User: What chemical problem does this site on the PTS EIIA type-2 domain-containing protein from Sutterella pose?

Model: It mixes exposed hydrophobic side chains with histidines, arginines and acidic residues, so a binder must cover nonpolar surface without stranding polar groups. All structures and changes in binding discussed here are computed, not measured.

User: These are the sequences.

Target: MNKLSTYITLEAVRLDLNLSSLKRLFEEAGLALESAYGIPHDEAFTALNERERLGSTALGFGCAVPHARLTGLEEPAVVLLRTLEPLKVPSPDKTGAQLFIVILAPEDGADDHLELLRETAELFSDAEARETLLKASTPVEVCEFLTHWETAQTAAAQ

Starting minibinder: MTFEQRYRVLQVLINTARYYKRFAPGDPEYVRRFLDRLEEYIDEAPLSPEHRRRLRREIDELRQ

Backbone model:
Amino acid sequence: MNKLSTYITLEAVRLDLNLSSLKRLFEEAGLALESAYGIPHDEAFTALNERERLGSTALGFGCAVPHARLTGLEEPAVVLLRTLEPLKVPSPDKTGAQLFIVILAPEDGADDHLELLRETAELFSDAEARETLLKASTPVEVCEFLTHWETAQTAAAQ
Amino acid sequence: MTFEQRYRVLQVLINTARYYKRFAPGDPEYVRRFLDRLEEYIDEAPLSPEHRRRLRREIDELRQ
Repeated sequence: MNKLSTYITLEAVRLDLNLSSLKRLFEEAGLALESAYGIPHDEAFTALNERERLGSTALGFGCAVPHARLTGLEEPAVVLLRTLEPLKVPSPDKTGAQLFIVILAPEDGADDHLELLRETAELFSDAEARETLLKASTPVEVCEFLTHWETAQTAAAQ
Repeated sequence: MTFEQRYRVLQVLINTARYYKRFAPGDPEYVRRFLDRLEEYIDEAPLSPEHRRRLRREIDELRQ
């Protein structure tokens, strides 16, 4: 089982968001994190915005992995957001970003944080996974897909 | 994942380590552990020799 699915609940999935900027995305991410996990949304927004200023987290293929550390967390918190249209963000292939997995990490969990980031990048590099997530109609479909998705390490190396 | 995609992912992770070094100066152990794991991923990843050299240089700079 992958780590991503253990940290994403139904309340943490927001689809079809009508947003036009990355700052609005971070605001929505903060609200989702607060609703799902009780994390103060203004602290989440600030941390995500500060990390993004140091360099884009867009991976290409319309995907990004905004992330930050947050004081006071006991375990990672993850939300998945999908916008109606790709946001214009710096990306290596100029596709912007429409799928976002947002990760907040505890100050003392570096290994877990890196693994979540790596799993997310592997997920978004999988064309079938991207297509499934883009076409999903409900948060239940997203969570069920993630539960059964297999990482490259689990599926065999190479 | 292609060589180019792997390089791109690893660059995102290096920028994350840079962020933690700047914003968590009182916790050098966290940054060290992050860099150690990142270096393991760089060593294991299918990368061009040039991409691997660039990423290792960035790791070395962050360890200073």

I use position numbers for the binder, and names like L114 for the target unless marked otherwise. What do V to Y at position 12 and A to Y at 24 do?

Model: Together they are predicted to be strongly advantageous. In the first helix, valine touches T57 and bonds to R51 through the backbone; tyrosine instead reaches L59 and hydrogen-bonds to the T57 backbone. In the following loop, alanine only grazes R69, whereas tyrosine lies against it and bonds to its backbone. Longer reach probably helps, though the credit is shared. This variant becomes the baseline.

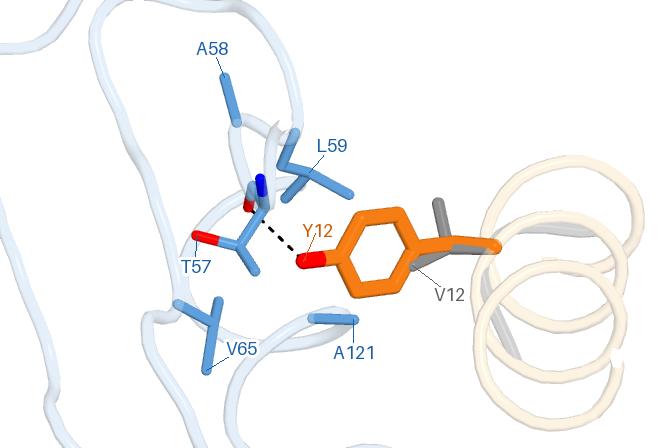
V to Y at position 12 near T57 and L59, with the old binder overlaid on the new pose (old side chain gray, new orange, target blue). Here and below, any dashes link polar atoms that lie close in one sampled model; the text counts only contacts that most of the models share.

User: What about R to N at position 33 and R to L at 37, in the second helix?

Model: They are predicted to be tolerated, so the baseline stays. Position 33 remains marginal. At 37, leucine keeps the L114 contact and touches D111 but gives up the E115 salt bridge, which seems dispensable.

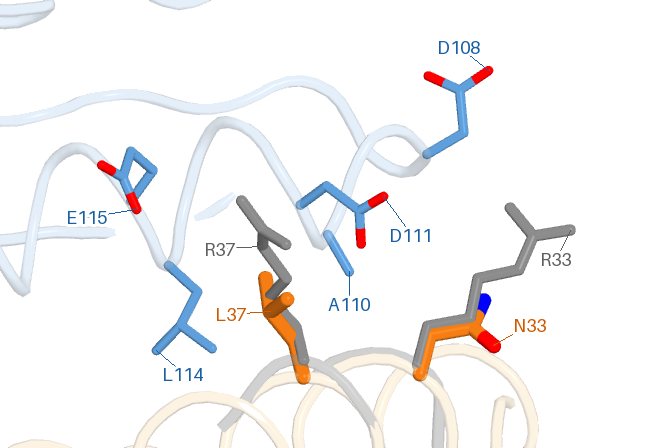
R to N at position 33 and R to L at 37, near D111, L114 and E115.

User: And L to Y at position 13, F to W at 23, Y to S at 30 and L to I at 38?

Model: This combination is predicted to be severely damaging. The pose shifts, and position 13 leaves L114 and L117 for A121. Serine at 30 loses R69 and E107, position 23 loses E50, and 38 loses L114. No single mutation can be blamed.

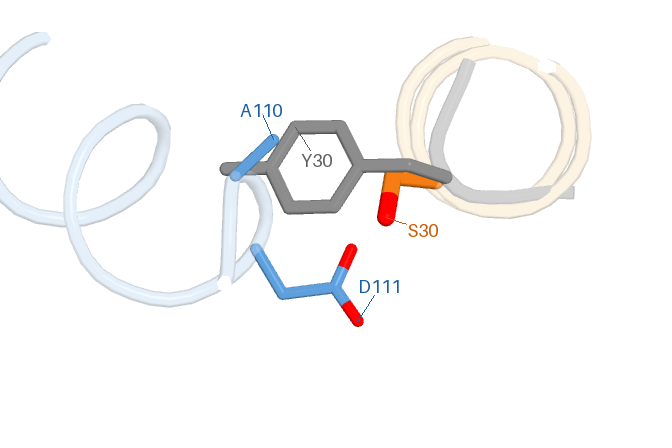
Y to S at position 30 near A110 and D111, with the old binder overlaid on the new pose.

User: How do R to K at position 6 and L to Y at 38 fare?

Model: The pair is predicted to be tolerated, with no real change. Lysine in the first helix gains a salt bridge to E122, and tyrosine meets L114 as leucine does. Position 38 apparently has room for a ring.

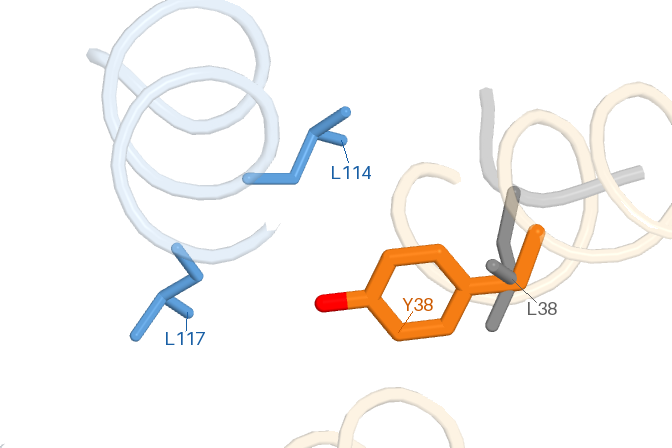
L to Y at position 38, beside L114 and L117.

User: Take L to Y at position 13, Y to M at 19, R to L at 33 and L to F at 38.

Model: These are predicted to be highly damaging, and the complex is too uncertain to read contacts from. Tyrosine at 13 recurs here and may fit poorly where leucine nestles against L114, L117 and R118, but it is never changed alone.

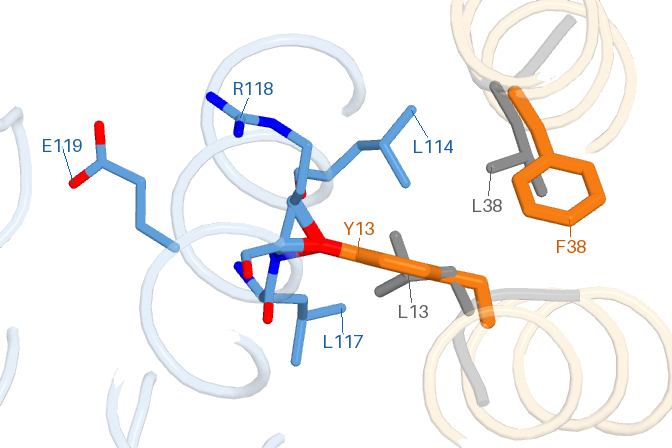
L to Y at position 13 and L to F at 38, with L114, L117 and R118.

User: What happens with Y to L at position 19 and L to M at 38?

Model: Little changes: both together are predicted to be tolerated. Leucine at 19, in the first helix, keeps L54 while losing R51 and G55, and methionine still covers L114. Nonpolar contact with these target leucines may suffice.

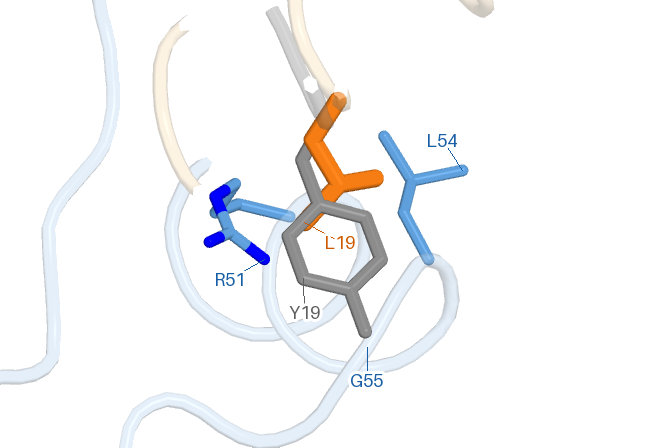
Y to L at position 19, near R51, L54 and G55.

User: And Y to T at position 12 with Y to Q at 20?

Model: That is predicted to be very damaging. Threonine retains L59 but loses T57 and its backbone hydrogen bond. Glutamine, further along the first helix, bonds to R69 but abandons H67 and H113. A new polar link seemingly cannot replace the surface the rings cover.

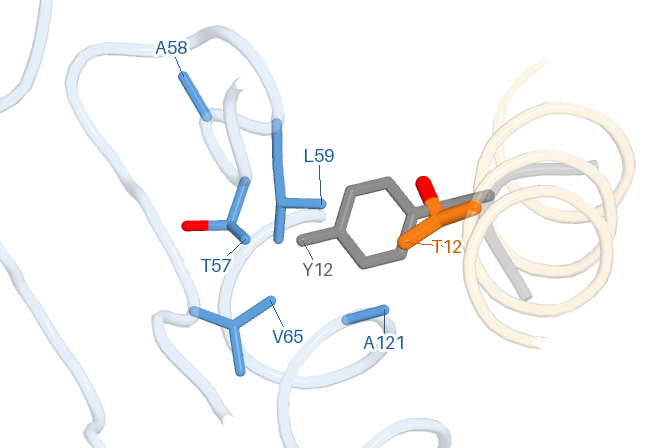
Y to T at position 12, with T57, L59 and V65.

User: What of R to Q at position 33 and Y to N at 41?

Model: The variant is predicted to be tolerated. Position 33 still only brushes the target. Late in the second helix, asparagine trades tyrosine's packing against L114 and R118 for hydrogen bonds to E115 and R118, an apparently even exchange.

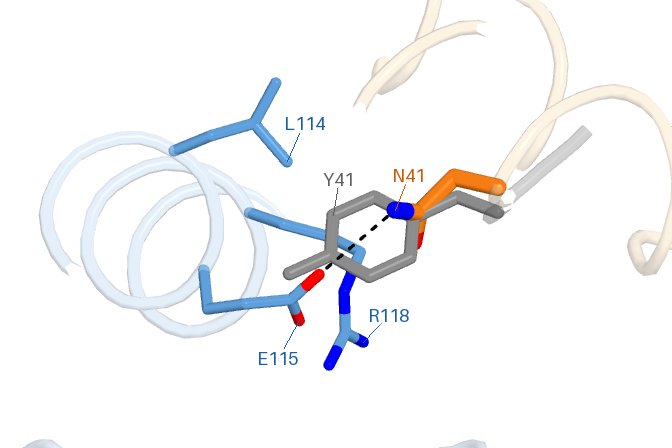
Y to N at position 41, near L114, E115 and R118.

User: How about T to I at position 16 and R to K at 37?

Model: This pair is predicted to be advantageous, and both mutations enter the baseline. Midway along the first helix, isoleucine keeps threonine's H67 contact and adds L117. Lysine stays on L114 without the E115 salt bridge. Extra hydrophobic contact at 16 is a plausible cause, though not an isolated one.

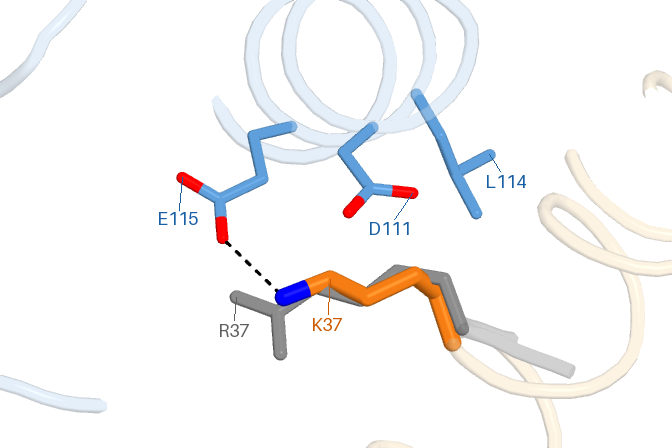
R to K at position 37, with D111, L114 and E115.

User: What follows from Y to W at position 12 and Y to L at 20?

Model: They are predicted to be damaging. Tryptophan keeps L59, V65 and A121 and adds L117, but loses T57. Leucine has no lasting contact where tyrosine meets H67, R69 and H113. Added bulk at 12 does not appear to offset these losses.

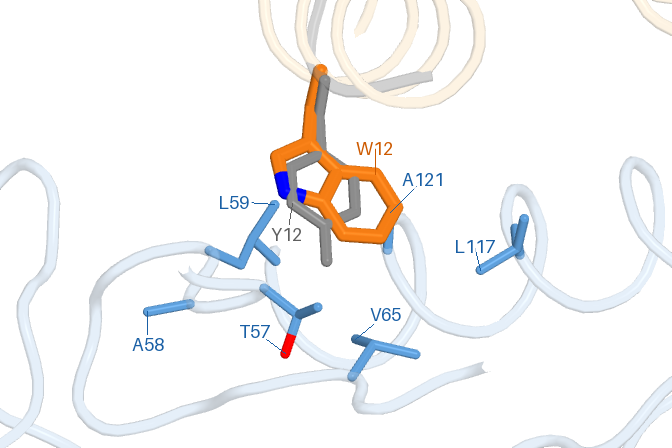
Y to W at position 12, among T57, L59, V65, L117 and A121.

User: And F to L at position 34 with Y to I at 41?

Model: The changes are predicted to be tolerated, leaving the baseline in place. In the second helix, leucine holds A110 and L114 but releases H113 and L117, while isoleucine keeps only R118. The hydrogen bond to H113 passes from the binder's Y20 to its Y30, which may compensate.

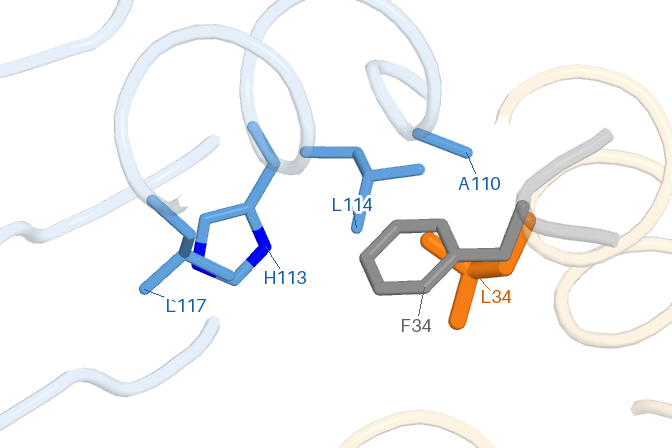
F to L at position 34, near A110, H113, L114 and L117.

User: What about Y to V at position 30 and L to M at 38?

Model: Here the result is predicted to be heavily damaging. Tyrosine, early in the second helix, spans R69, E107 and A110, which valine hardly reaches. Methionine's hold on L114 is faint too, but it appears in an earlier tolerated variant, so suspicion falls on the missing ring.

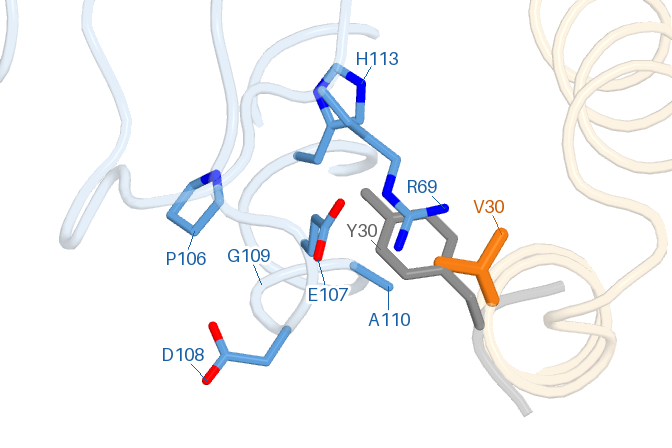
Y to V at position 30, with R69, E107 and A110.

User: How do F to R at position 34 and K to W at 37 compare?

Model: They are predicted to be sharply damaging. Arginine hydrogen-bonds to H113 and keeps L114 but loses A110 and L117, while tryptophan extends from L114 to E115 and R118. A charge on this largely nonpolar patch may be costly, although the bulky tryptophan could contribute.

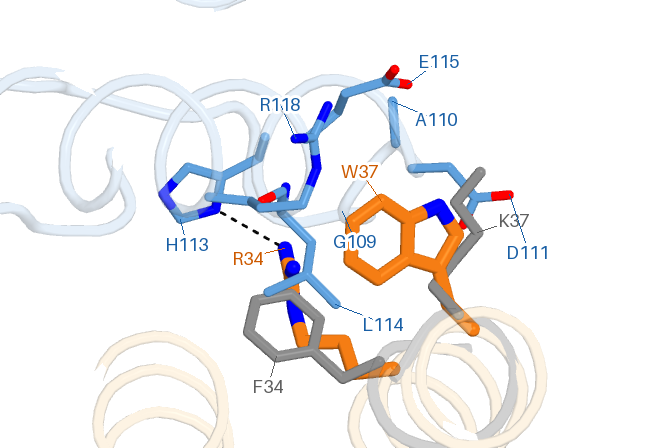
F to R at position 34 and K to W at 37, near A110, H113, L114 and R118.

User: And M to K at position 1 with Y to Q at 30?

Model: This variant is predicted to be damaging. The binder's N-terminus lets go of E122 and A152. Glutamine keeps R69 and A110, even bonding to R69, but loses E107, perhaps because it lacks tyrosine's breadth.

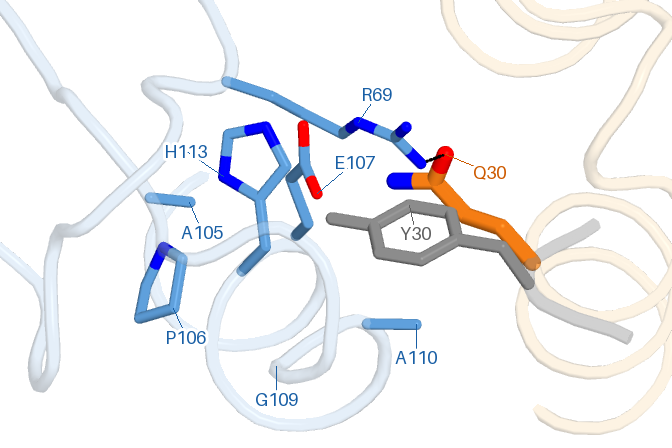
Y to Q at position 30, near R69, E107 and A110.

User: What do M to S at position 1 and R to V at 8 do?

Model: They are predicted to be tolerated, with no appreciable effect. Serine loses E122 and A152, and valine, early in the first helix, loses F61. Those contacts look optional, which points toward position 30 in the previous variant.

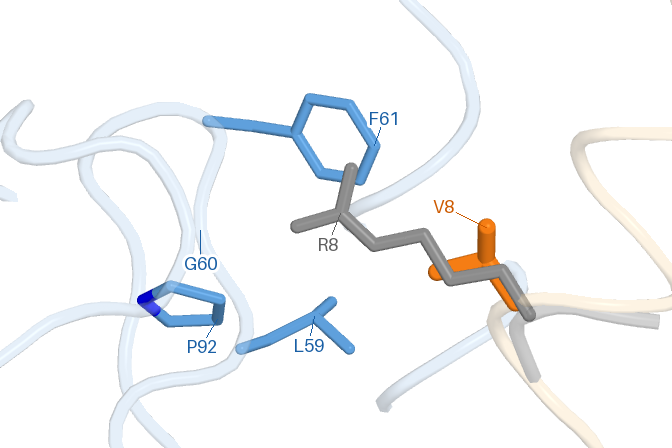
R to V at position 8, with L59, F61 and P92.

User: Consider Q to T at position 5, L to M at 13, and Y to W at both 20 and 30.

Model: The set is predicted to be strongly damaging. Threonine loses the hydrogen bond to the S125 backbone, while methionine keeps leucine's partners. Tryptophan at 20 adds A68 but no longer bonds to H113; at 30 it adds H113 and bonds to the E107 backbone. With so much contact retained, the size of the loss is not readily explained.

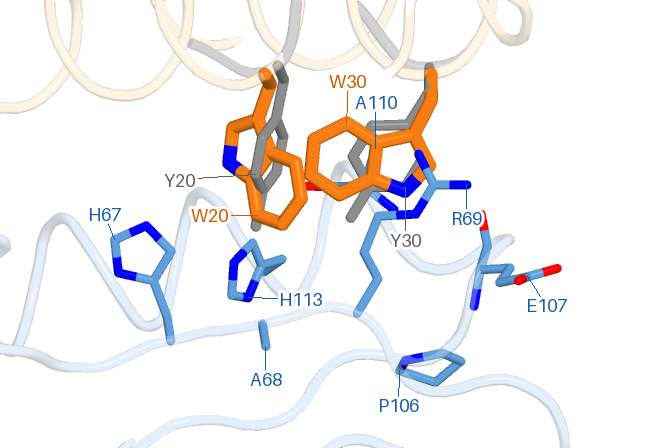
Y to W at positions 20 and 30, around H67, R69, E107 and H113.

User: What about Y to F at position 12 and I to V at 16?

Model: These mutations are predicted to be tolerated. Phenylalanine loses T57 but keeps L59, V65 and A121, and valine still meets H67 and L117. The ring at 12 seems to matter more than its hydroxyl.

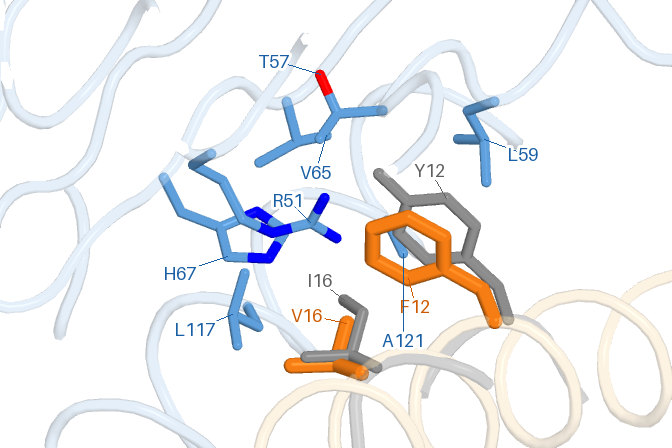
Y to F at position 12 and I to V at 16, near T57, L59, H67 and L117.

User: And Y to F at positions 7 and 19, F to H at 23 and P to E at 46?

Model: The combination is predicted to be advantageous and becomes the baseline. Phenylalanine at 19 keeps R51 and swaps G55 for L54, a reasonable partner for a nonpolar ring. Histidine at 23 stays on L54, and positions 7 and 46 make no consistent contact before or after. These small differences leave the gain largely unexplained.

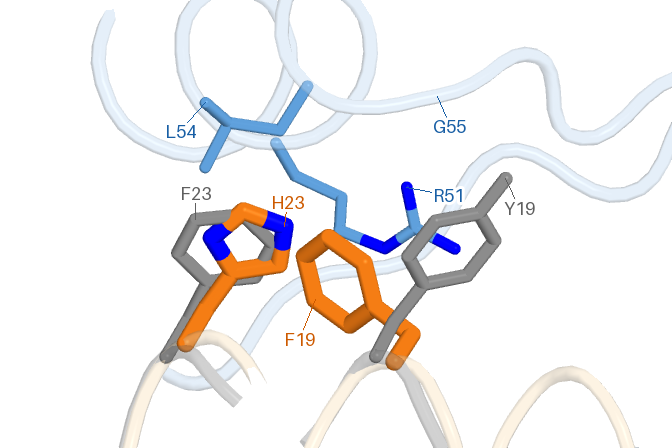
Y to F at position 19 and F to H at 23, with R51, L54 and G55.

User: What happens with Y to I at position 12 and F back to Y at 19?

Model: That is predicted to be damaging. Isoleucine keeps L59 and A121 but cannot bond to the T57 backbone, while position 19 retains R51 and L54. Since phenylalanine also lacks that bond, the lost ring may matter more, though the reversion could contribute.

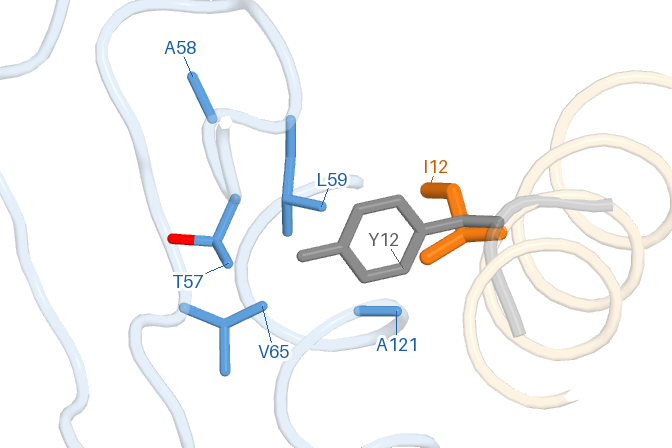
Y to I at position 12, near T57, L59 and A121.

User: Which design is best overall?

Model: The current baseline, which has a confidently modelled interface and is predicted to be strongly advantageous over the start. It carries the new binder residues F7, Y12, I16, F19, H23, Y24, K37 and E46.

Final sequence: MTFEQRFRVLQYLINIARFYKRHYPGDPEYVRRFLDKLEEYIDEAELSPEHRRRLRREIDELRQ

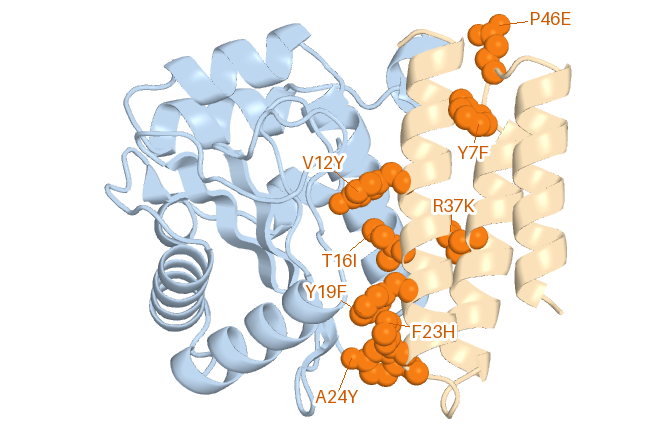
The final complex, with the target pale blue, the binder pale orange and side chains that differ from the start as orange spheres.

User: What does this target want from a binder?

Model: The predictions favor aromatic rings around a hydrophobic center, with the caution that every variant combines mutations. Position 12 suits tyrosine or phenylalanine against L59 and A121. Tyrosines at 20 and 30 cover R69, H113 and A110, with another at 24 beside R69. The center favors leucine at 13, isoleucine or valine at 16, and phenylalanine or leucine at 34, facing L114 and L117. Phenylalanine at 19 suits R51 and L54.

Positions 1, 8, 33, 38 and 41 look more flexible, and extra salt bridges offer little evident benefit. The predictions argue against small side chains or tryptophan at 12, replacing either tyrosine at 20 or 30, tyrosine at 13, and arginine at 34 paired with tryptophan at 37.